# Fitting an Antibody Fv to a Surface of Mixed Charge

The site on this target, an AMP-binding enzyme C-terminal domain-containing protein from a marine sediment metagenome, places lysines, glutamates and exposed leucines close together. A binder must cover nonpolar surface while compensating the charged groups it strips of water, and a charge that suits one neighbor may repel the next.

Target sequence: MDEDGYITIVDRTKDMIIVSGYKVFSVEVDDKLNKHPAIELCSTVGLPDPDRPGSEIVKLYVLLKKGFEASEETKTDILKFAQENLAKYKVPKIIEILEELPLTSIGKVDKKLLRNK

Starting antibody Fv: VH: EVQLQESGPSLVKPSQTLSLTCSVTGDAVTIYLWSWIRKFPGNKLEYMGYINPKGKLYYHPSLKSRISITRDTSKNQYYLQLNSVTTEDTATYYCARGNLDYWGQGTSVTVSS VL: DIVLTQSPATLSVTPGDSVSLSCRASQSVRIHLHWYQQKSHESPRLLIKYIVILESGIPSRFSGSGSGTDFTLSINSVETEDFGMYFCQQDKTDPTTFGGGTKLEIK

A model of the two together, with the target as the first chain:
């Protein structure tokens, strides 16, 4: 499923979100949403859905590019972009803008730290 | 693909206004933050300022009294004006996208009598 | 203003050598430290953002490390196309500032 004909290997238990029985791979959501003009980095995680045991809701953490404001207008614009580029069940229900994201030594967002918030 | 190209005079006399244009292709100038940077002789880089998608401006404090950044969305261009130049403003001027991931080719400006 | 001090000013190496370039900030910039390459007669090119993140299209022989005030750009097995100027840049605190650069040149 990548441009080189390789299947990208992901840790499915840590990078997969279950939304009402559908599988959402956080890497796919992150890759698509990083194309938004205001997003410098983003990271998608699943949170337990309090209304549906065994299901998760999609949460997006965002680091904005310099000069963009952390406002509800910005979150609304990112949400619109997500709706235009993702299947409905993959669209983040929660968007949180942070001043920095935790990074691993190899340049990836540390989703483990984000899940533990 | 985003491309930026600077244009303007290569020679400006002291006390005059330096005016530069950045022409942007591949992206709308209204979507991103757009910056001006200059490189002095001796390889010193100075960030001059930006204009953001809503038209909000930032100027380096040392330039604030002399600098103006504007845009024309119909031409997909943004502009630098630097008033009252001196020989110390001699530099290569770059336009760049706000996270500095795409830069123009640069234009050399000499301030001299 | 945050001062970024790069060392060494010049580094002379043979292709195939591995090198490290230093950038030190006068106060913490947290993760907001970025690296650029500028070859003769070219514009700066973003190599690494946020200390460690390789920009798309940049060869994997480039890597970054460090934290807070002390940062390193590493090039594993320098190639002939790597010679040129390298700058660090911070945008944690306005104004955005750049280091004075390290010139990587052929020995």
């Amino acid at each position: 499923m990548d441009e080189d004909g390789y299947i990208t290997i992901v840790d499915r238990t840590k990078d997969m979100i279950i939304v009402s029985g559908y599988k959402v791979f956080s890497v796919e959501v992150d890759d698509k949403l990083n194309k938004h003009p205001a997003i410098e980095l983003c990271s998608t995680v699943g949170l337990p859905d309090p209304d549906r045991p065994g299901s998760e809701i999609v949460k997006l953490y965002v680091l904005l590019k310099k000069g963009f404001e952390a406002s509800e207008e910005t979150k609304t614009d990112i949400l619109k972009f997500a709706q235009e580029n993702l299947a409905k069940y993959k669209v983040p229900k929660i968007i949180e803008i942070l001043e920095e994201l935790p990074l691993t030594s190899i340049g990836k967002v540390d989703k483990k730290l984000l899940r533990n918030k | 693909e985003v491309q930026l190209q600077e244009s303007g005079p290569s020679l400006v006399k002291p006390s005059q206004t330096l005016s530069l244009t950045c022409s942007v292709t591949g992206d709308a100038v209204t979507i991103y933050l757009w910056s001006w940077i200059r490189k002095f002789p001796g390889n010193k880089l100075e960030y001059m300022g930006y204009i953001n998608p809503k038209g909000k401006l930032y100027y380096h404090p040392s330039l604030k009294s002399r600098i103006s950044i504007t845009r024309d969305t119909s031409k997909n261009q943004y502009y630098l004006q630097l008033n009252s130049v001196t020989t110390e403003d001699t530099a290569t001027y770059y336009c760049a996208r706000g996270n500095l991931d795409y830069w123009g080719q640069g234009t050399s400006v000499t301030v001299s009598s | 203003d945050i001062v970024l001090t790069q060392s060494p000013a010049t580094l002379s190496v043979t292709p195939g050598d591995s090198v490290s370039l230093s950038c030190r900030a006068s106060q913490s910039v947290r993760i907001h430290l970025h690296w650029y390459q500028q070859k003769s007669h070219e514009s700066p090119r973003l190599l690494i953002k946020y200390i460690v993140i390789l920009e798309s299209g940049i060869p994997s022989r480039f890597s970054g490390s460090g934290s807070g005030t002390d940062f390193t750009l590493s090039i594993n097995s320098v190639e002939t196309e790597d010679f040129g100027m390298y700058f660090c840049q911070q945008d944690k605190t306005d104004p955005t500032t750049f280091g004075g650069g390290t010139k990587l040149e052929i020995k």

The prefixes H: and L: mark the binder's heavy and light chains, and residues without a prefix belong to the target. Numbering runs sequentially along each chain. Every structure here is modeled, so every effect on binding is a prediction rather than a measurement. Each variant is built on and compared with the working design, the best one so far.

## 1. H:Tyr50Leu/H:Asn52Ser

Introduce H:Tyr50Leu/H:Asn52Ser and what you get is a decline in predicted binding. In CDR-H2, H:Asn52 hydrogen-bonds to the backbone of Gly67, which H:Tyr50 only grazes. The variant cannot be placed reliably on the target. Serine may be too short to keep the hydrogen bond, but the two effects cannot be separated, and neither edit is kept.

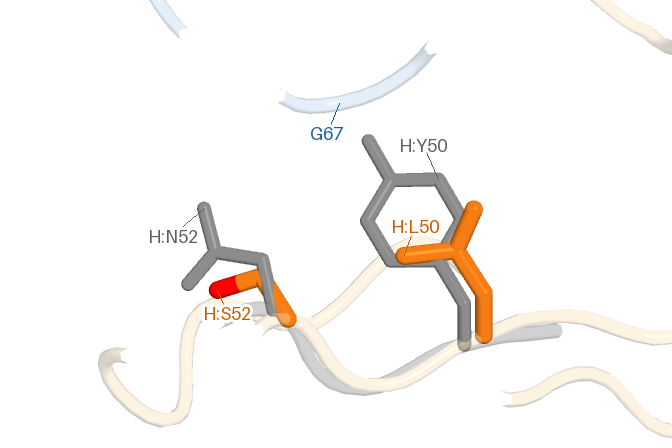
H:Tyr50Leu/H:Asn52Ser beside Gly67, with old side chains in gray, new ones in orange and the target in blue. Only one of the repeated predictions is pictured each time, with dashes for its possible hydrogen bonds; the text goes by what most predictions agree on, which may be fewer bonds.

## 2. H:Ile31Leu/L:Ile53Val

In the H:Ile31Leu/L:Ile53Val variant, the binder's modeled hold on the target is weaker. H:Ile31 in CDR-H1 rests on Pro37, while L:Ile53 in CDR-L2 covers Leu41, Leu103 and Gly107. No dependable binding geometry emerges after the edits. Both preserve nonpolar character, so shape or reach probably matters at one position or both. The isoleucines stay.

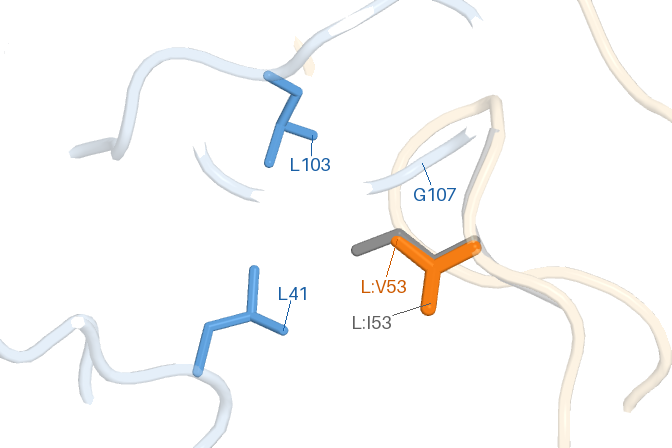
L:Ile53Val laid onto the earlier design's pose, with Leu41, Leu103 and Gly107.

## 3. L:Ile31Met

As a result of L:Ile31Met, predicted affinity toward the target is gained. Isoleucine at this CDR-L1 position meets only Glu100, whereas methionine also reaches Leu101 and Leu103. Its longer, flexible side chain appears to bury more of the nonpolar surface on this target loop. The edit enters the working design.

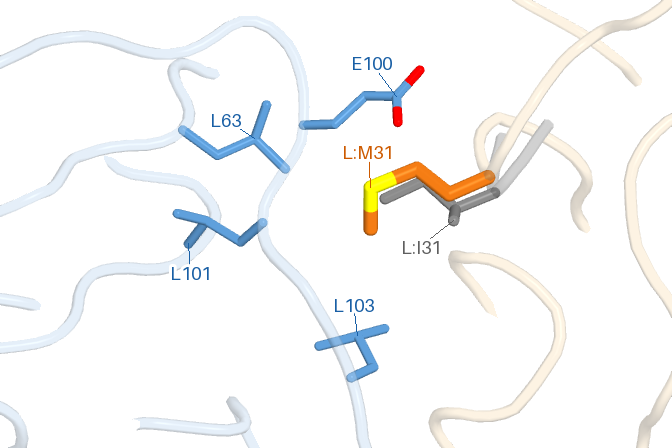
L:Ile31Met with Leu63, Glu100, Leu101 and Leu103.

## 4. L:Asp94Glu

With L:Asp94Glu in place, the binder is predicted to fall far short of the working design. L:Asp94 in CDR-L3 forms a salt bridge with Lys66, but the glutamate variant has no well-defined placement. Since the charge is unchanged, the extra methylene presumably misplaces the carboxylate or disturbs the loop. Aspartate is retained.

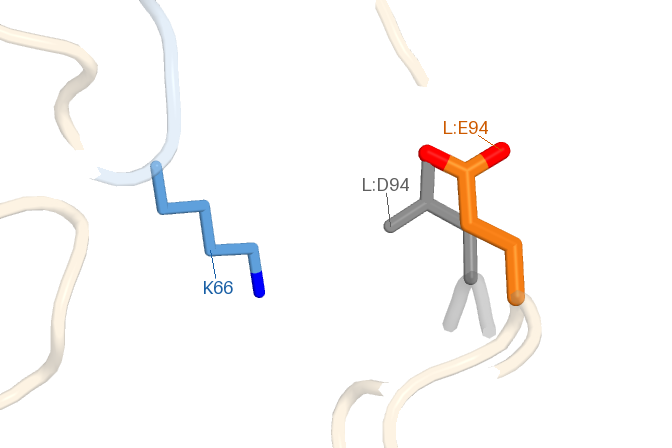
L:Asp94Glu beside Lys66.

## 5. L:Met31Glu/L:Asp91Asn

Introduce L:Met31Glu/L:Asp91Asn and the result is a steep decline in computed binding. L:Met31 lies against Glu100, Leu101 and Leu103, and L:Asp91 in CDR-L3 brushes Lys66. The new complex is too uncertain to read. One edit puts an acid beside a glutamate and two leucines, and the other removes a negative charge near a lysine, so either could be responsible. Both are discarded.

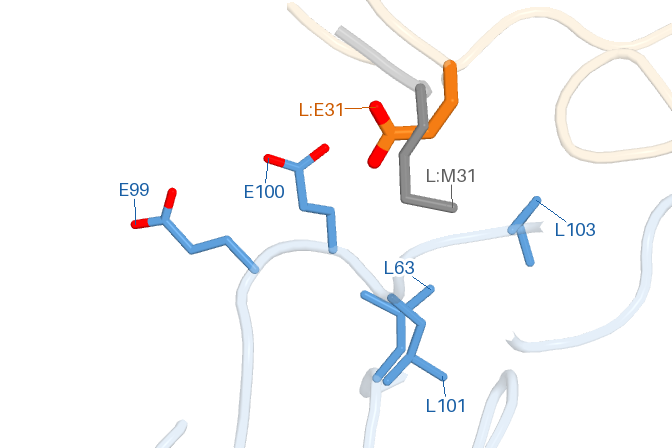
L:Met31Glu with Leu63, Glu99, Glu100, Leu101 and Leu103.

## 6. L:Tyr50Phe

In the L:Tyr50Phe variant, the predicted hold on the target is essentially unchanged. Either ring at this CDR-L2 position sits against Glu40 and Leu63, suggesting that the ring matters more than the hydroxyl in this design. The working design keeps tyrosine.

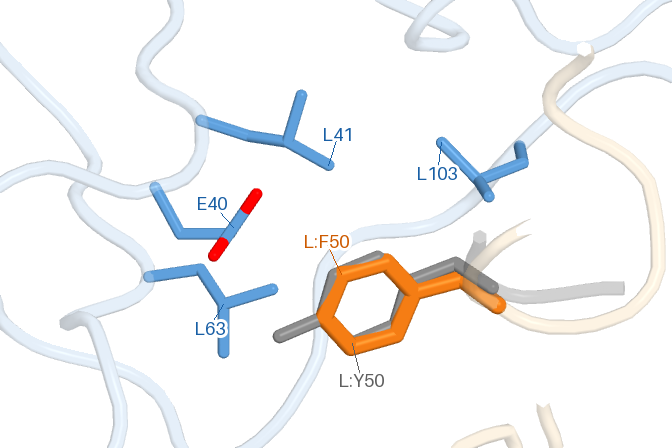
L:Tyr50Phe with Glu40, Leu41, Leu63 and Leu103.

## 7. H:Asn99Ser

As a result of H:Asn99Ser, computed affinity is neither clearly gained nor lost. H:Asn99 in CDR-H3 hydrogen-bonds to Glu40 and the Lys66 backbone, and leans on Lys65. Serine keeps only the bond to Glu40, so a small polar group seems sufficient here. With no advantage to the edit, asparagine stays.

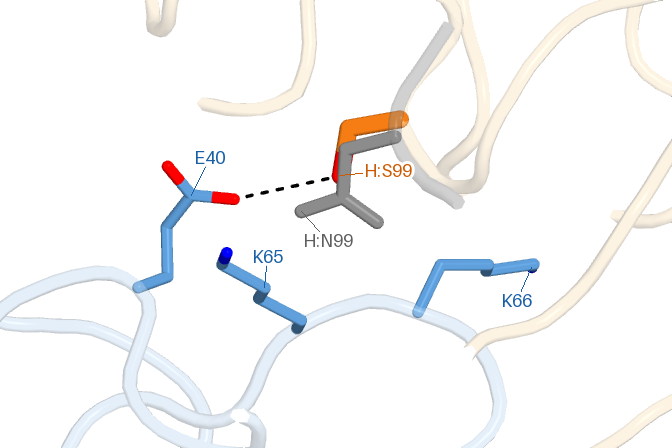
H:Asn99Ser with Glu40, Lys65 and Lys66.

## 8. H:Tyr50Gln/L:His32Leu

With H:Tyr50Gln/L:His32Leu in place, the binder is expected to underperform the working design by a wide margin. H:Tyr50 has no consistent target contact, while L:His32 in CDR-L1 hydrogen-bonds to the Glu99 backbone. The variant finds no convincing position on the target. A leucine side chain cannot make that bond, although losing the tyrosine could also unsettle the binder's own structure. Neither edit is kept.

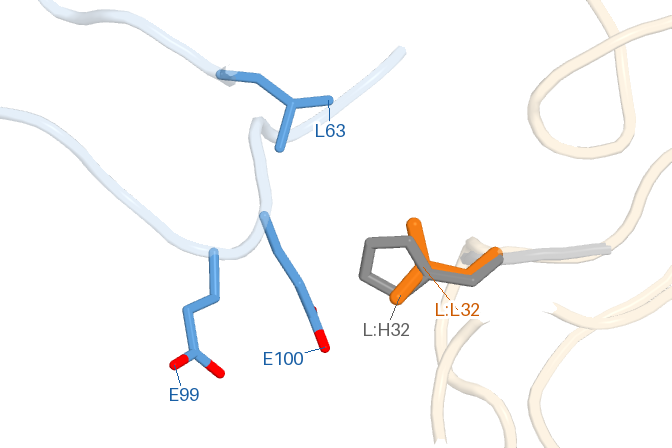
L:His32Leu laid onto the earlier design's pose, with Leu63, Glu99 and Glu100.

## 9. H:Lys54Asn

Introduce H:Lys54Asn and what you get is a large drop in predicted binding. H:Lys54 in CDR-H2 forms a salt bridge with Glu73 on a target helix, and with asparagine the arrangement of the complex becomes uncertain. A long, positive side chain probably suits this acidic region, which includes Glu69, better than a short, neutral one. Lysine remains.

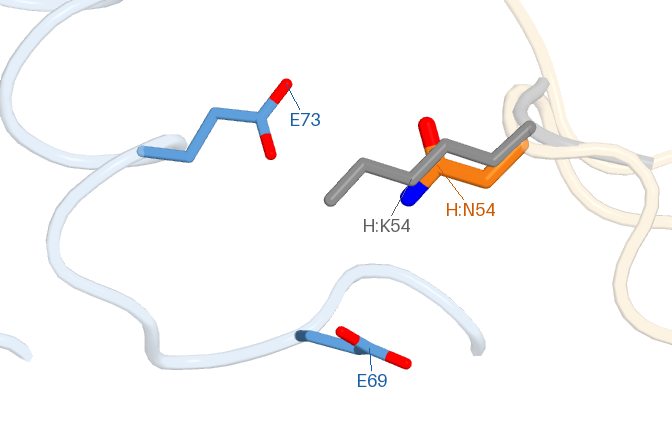
H:Lys54Asn laid onto the earlier design's pose, with Glu69 and Glu73.

## 10. H:Asn99Gly/L:Arg30Asp

In the H:Asn99Gly/L:Arg30Asp variant, the modeled hold on the target is weaker. Glycine gives up the asparagine's contacts with Glu40, Lys65 and Lys66. In CDR-L1, L:Asp30 still touches Glu100, but two negative charges now meet where arginine forms a salt bridge. Both changes plausibly cost something, and added packing of L:Asp91 against Lys66 does not make up for them. The pair is dropped.

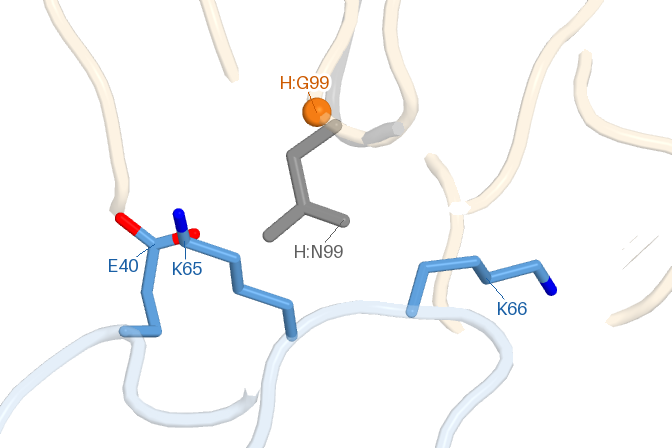
H:Asn99Gly with Glu40, Lys65 and Lys66.

## 11. H:Leu33Glu/L:Thr96Asp

As a result of H:Leu33Glu/L:Thr96Asp, a great deal of predicted affinity is gained. H:Leu33 in CDR-H1 contacts Lys66 and Gly67, and glutamate keeps the Lys66 contact. L:Thr96 in CDR-L3 has no regular partner on the target, whereas aspartate just reaches Lys66. Neither acid forms a salt bridge here, but more negative surroundings may favor that lysine.

The wider interface also shifts. H:Tyr32 gains packing against Lys65 and Phe68, and H:Lys54 against Glu69. The salt bridges from H:Lys54 to Glu73 and from L:Asp94 to Lys66 disappear, as does the hydrogen bond from H:Asn99 to Glu40, so those particular pairings appear replaceable. Neither edit can be credited alone, and both enter the working design.

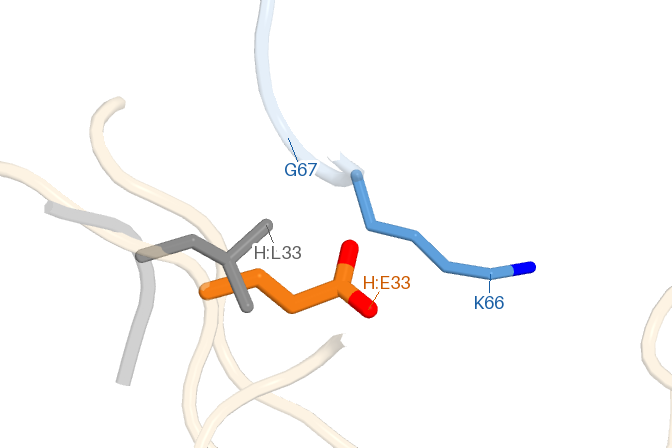
H:Leu33Glu with Lys66 and Gly67.

## 12. L:Lys92Leu

With L:Lys92Leu in place, the binder is predicted to underperform the working design. L:Lys92 in CDR-L3 only skims Glu100, and leucine makes no lasting contact. Elsewhere, H:Lys54 loses its packing against Glu69, L:His32 its hydrogen bond to Glu100, and L:Tyr50 its contact with Leu41. A positive charge near Glu100 may help orient the binder even with little direct contact. Lysine is retained.

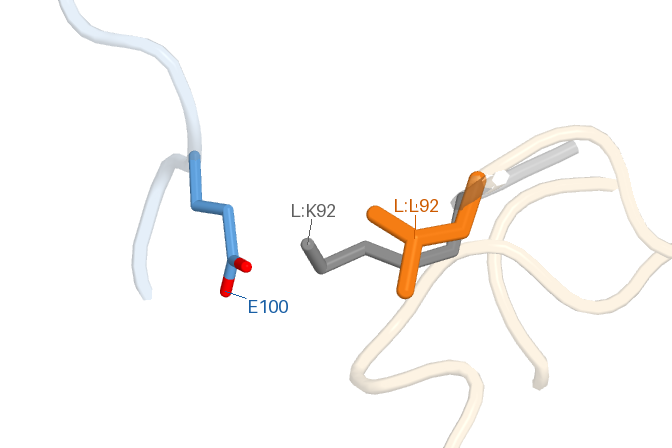
L:Lys92Leu beside Glu100.

## 13. H:Glu33Asp/L:Asp91Glu

Introduce H:Glu33Asp/L:Asp91Glu and computed binding declines sharply. In the working design both residues press against Lys66, and L:Asp91 adds a salt bridge and a backbone hydrogen bond to it. The variant yields no trustworthy complex. One acid shortens and the other lengthens with no change in charge, which points to geometry around Lys66 without showing which edit matters. Both are rejected.

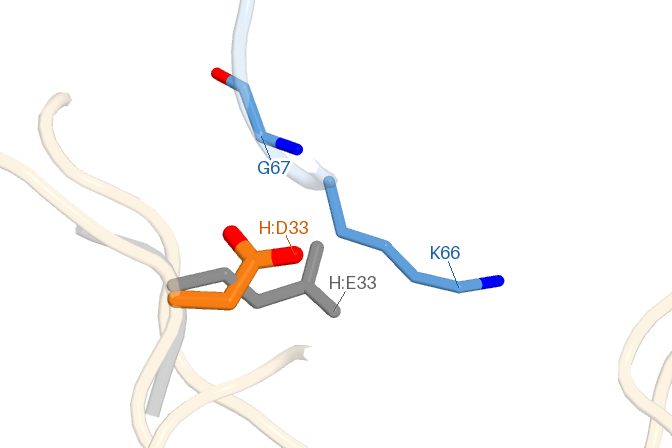
H:Glu33Asp laid onto the earlier design's pose, with Lys66 and Gly67.

## 14. H:Ile31Leu/H:Tyr32Phe

In the H:Ile31Leu/H:Tyr32Phe variant, the predicted hold on the target is much weaker. H:Ile31 lightly touches Pro37 and Phe68, and leucine settles against Pro37. Phenylalanine keeps the tyrosine's contacts with Pro37, Lys65 and Phe68. A salt bridge from H:Lys54 to Glu69 is lost elsewhere, but the contacts at these two CDR-H1 positions do not explain so large a decline. The working design is unchanged.

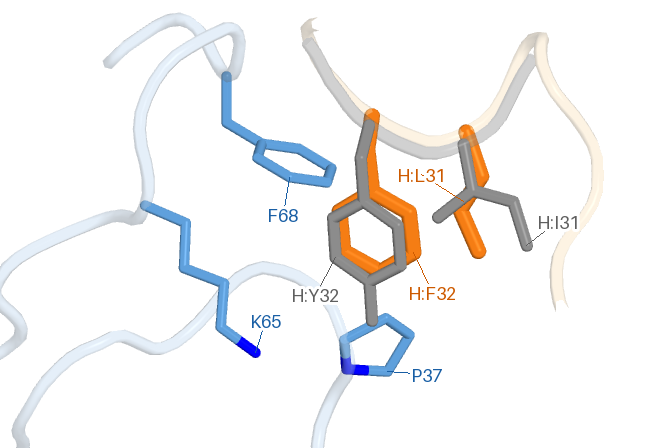
H:Ile31Leu/H:Tyr32Phe with Pro37, Lys65 and Phe68.

## 15. L:Tyr50Lys

As a result of L:Tyr50Lys, much of the modeled affinity is lost. L:Tyr50 now hydrogen-bonds to Glu40 and lies across Glu40, Leu41 and Leu63 on the target's strands. Lysine might seem a natural partner for Glu40, yet it makes only glancing contact with that residue, Leu63 and Leu103.

L:Asp96 gains a salt bridge with Lys66, but that lysine loses its packing with H:Asn99 and its backbone hydrogen bond with L:Asp91. The bond from L:His32 to Glu100 also goes. Because phenylalanine is tolerated in variant 6, the missing ring is the likeliest cause. Tyrosine stays.

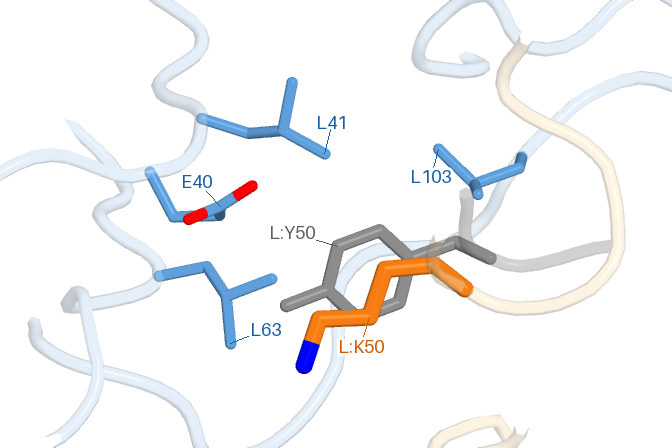
L:Tyr50Lys with Glu40, Leu41, Leu63 and Leu103.

## 16. H:Thr30Ser/L:His32Arg

With H:Thr30Ser/L:His32Arg in place, the binder is predicted to outperform the working design. Neither H:Thr30 nor H:Ser30 in CDR-H1 engages the target consistently. L:His32 touches and hydrogen-bonds to Glu100, whereas arginine sits near the like charge of Lys66, an exchange that looks unfavorable by itself. However, L:Asp96 gains a salt bridge with Lys66. The benefit may therefore be indirect, and it cannot be assigned to either edit. Both are carried forward.

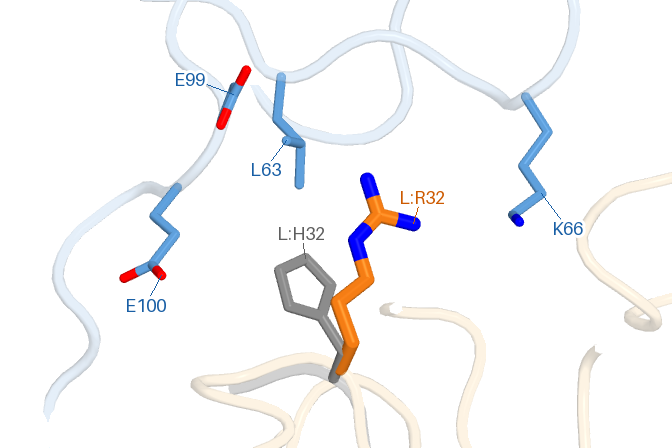
L:His32Arg with Leu63, Lys66, Glu99 and Glu100.

## The resulting design

Variant 16 is the best design overall, carrying H:Thr30Ser/H:Leu33Glu/L:Ile31Met/L:His32Arg/L:Thr96Asp. It is predicted to bind far better than the starting Fv, and its interface is modeled with confidence.

Final sequence: VH: EVQLQESGPSLVKPSQTLSLTCSVTGDAVSIYEWSWIRKFPGNKLEYMGYINPKGKLYYHPSLKSRISITRDTSKNQYYLQLNSVTTEDTATYYCARGNLDYWGQGTSVTVSS VL: DIVLTQSPATLSVTPGDSVSLSCRASQSVRMRLHWYQQKSHESPRLLIKYIVILESGIPSRFSGSGSGTDFTLSINSVETEDFGMYFCQQDKTDPDTFGGGTKLEIK

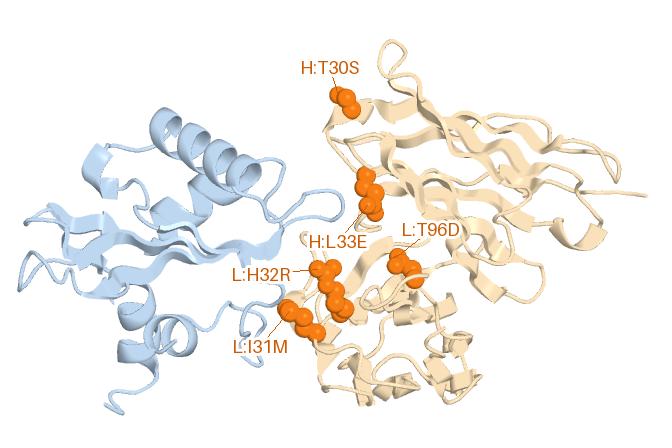
The whole final complex, with the target in pale blue, the binder in pale orange and side chains that differ from the start as orange spheres.

## What this target wants from a binder

The predictions favor carefully placed acids around Lys66. L:Asp91 and L:Asp96 form salt bridges with it, while H:Glu33 lies alongside and hydrogen-bonds to the Gly67 backbone. On the same target loop, the small polar H:Asn99 bonds to the Lys66 backbone, and H:Tyr32 spans Lys65, Phe68 and nearby Pro37.

They also favor nonpolar cover for Leu41, Leu63 and Leu103, supplied by the aromatic ring of L:Tyr50, the branched L:Val52 and L:Ile53, and the longer reach of L:Met31. The target's glutamates are met by long, basic side chains: L:Arg30 and L:Lys92 near Glu100, framework L:Lys49 at Glu40, and H:Lys54 near Glu69.

The predictions argue against replacing the ring of L:Tyr50 with lysine, neutralizing H:Lys54 or L:Lys92, and lengthening L:Asp94. Less directly, because the evidence comes from paired edits, they disfavor acids facing Glu100, resizing H:Glu33 and L:Asp91, and altering H:Ile31 and H:Tyr32 together. On this surface, an edit that preserves charge or hydrophobicity can still cost much of the predicted binding.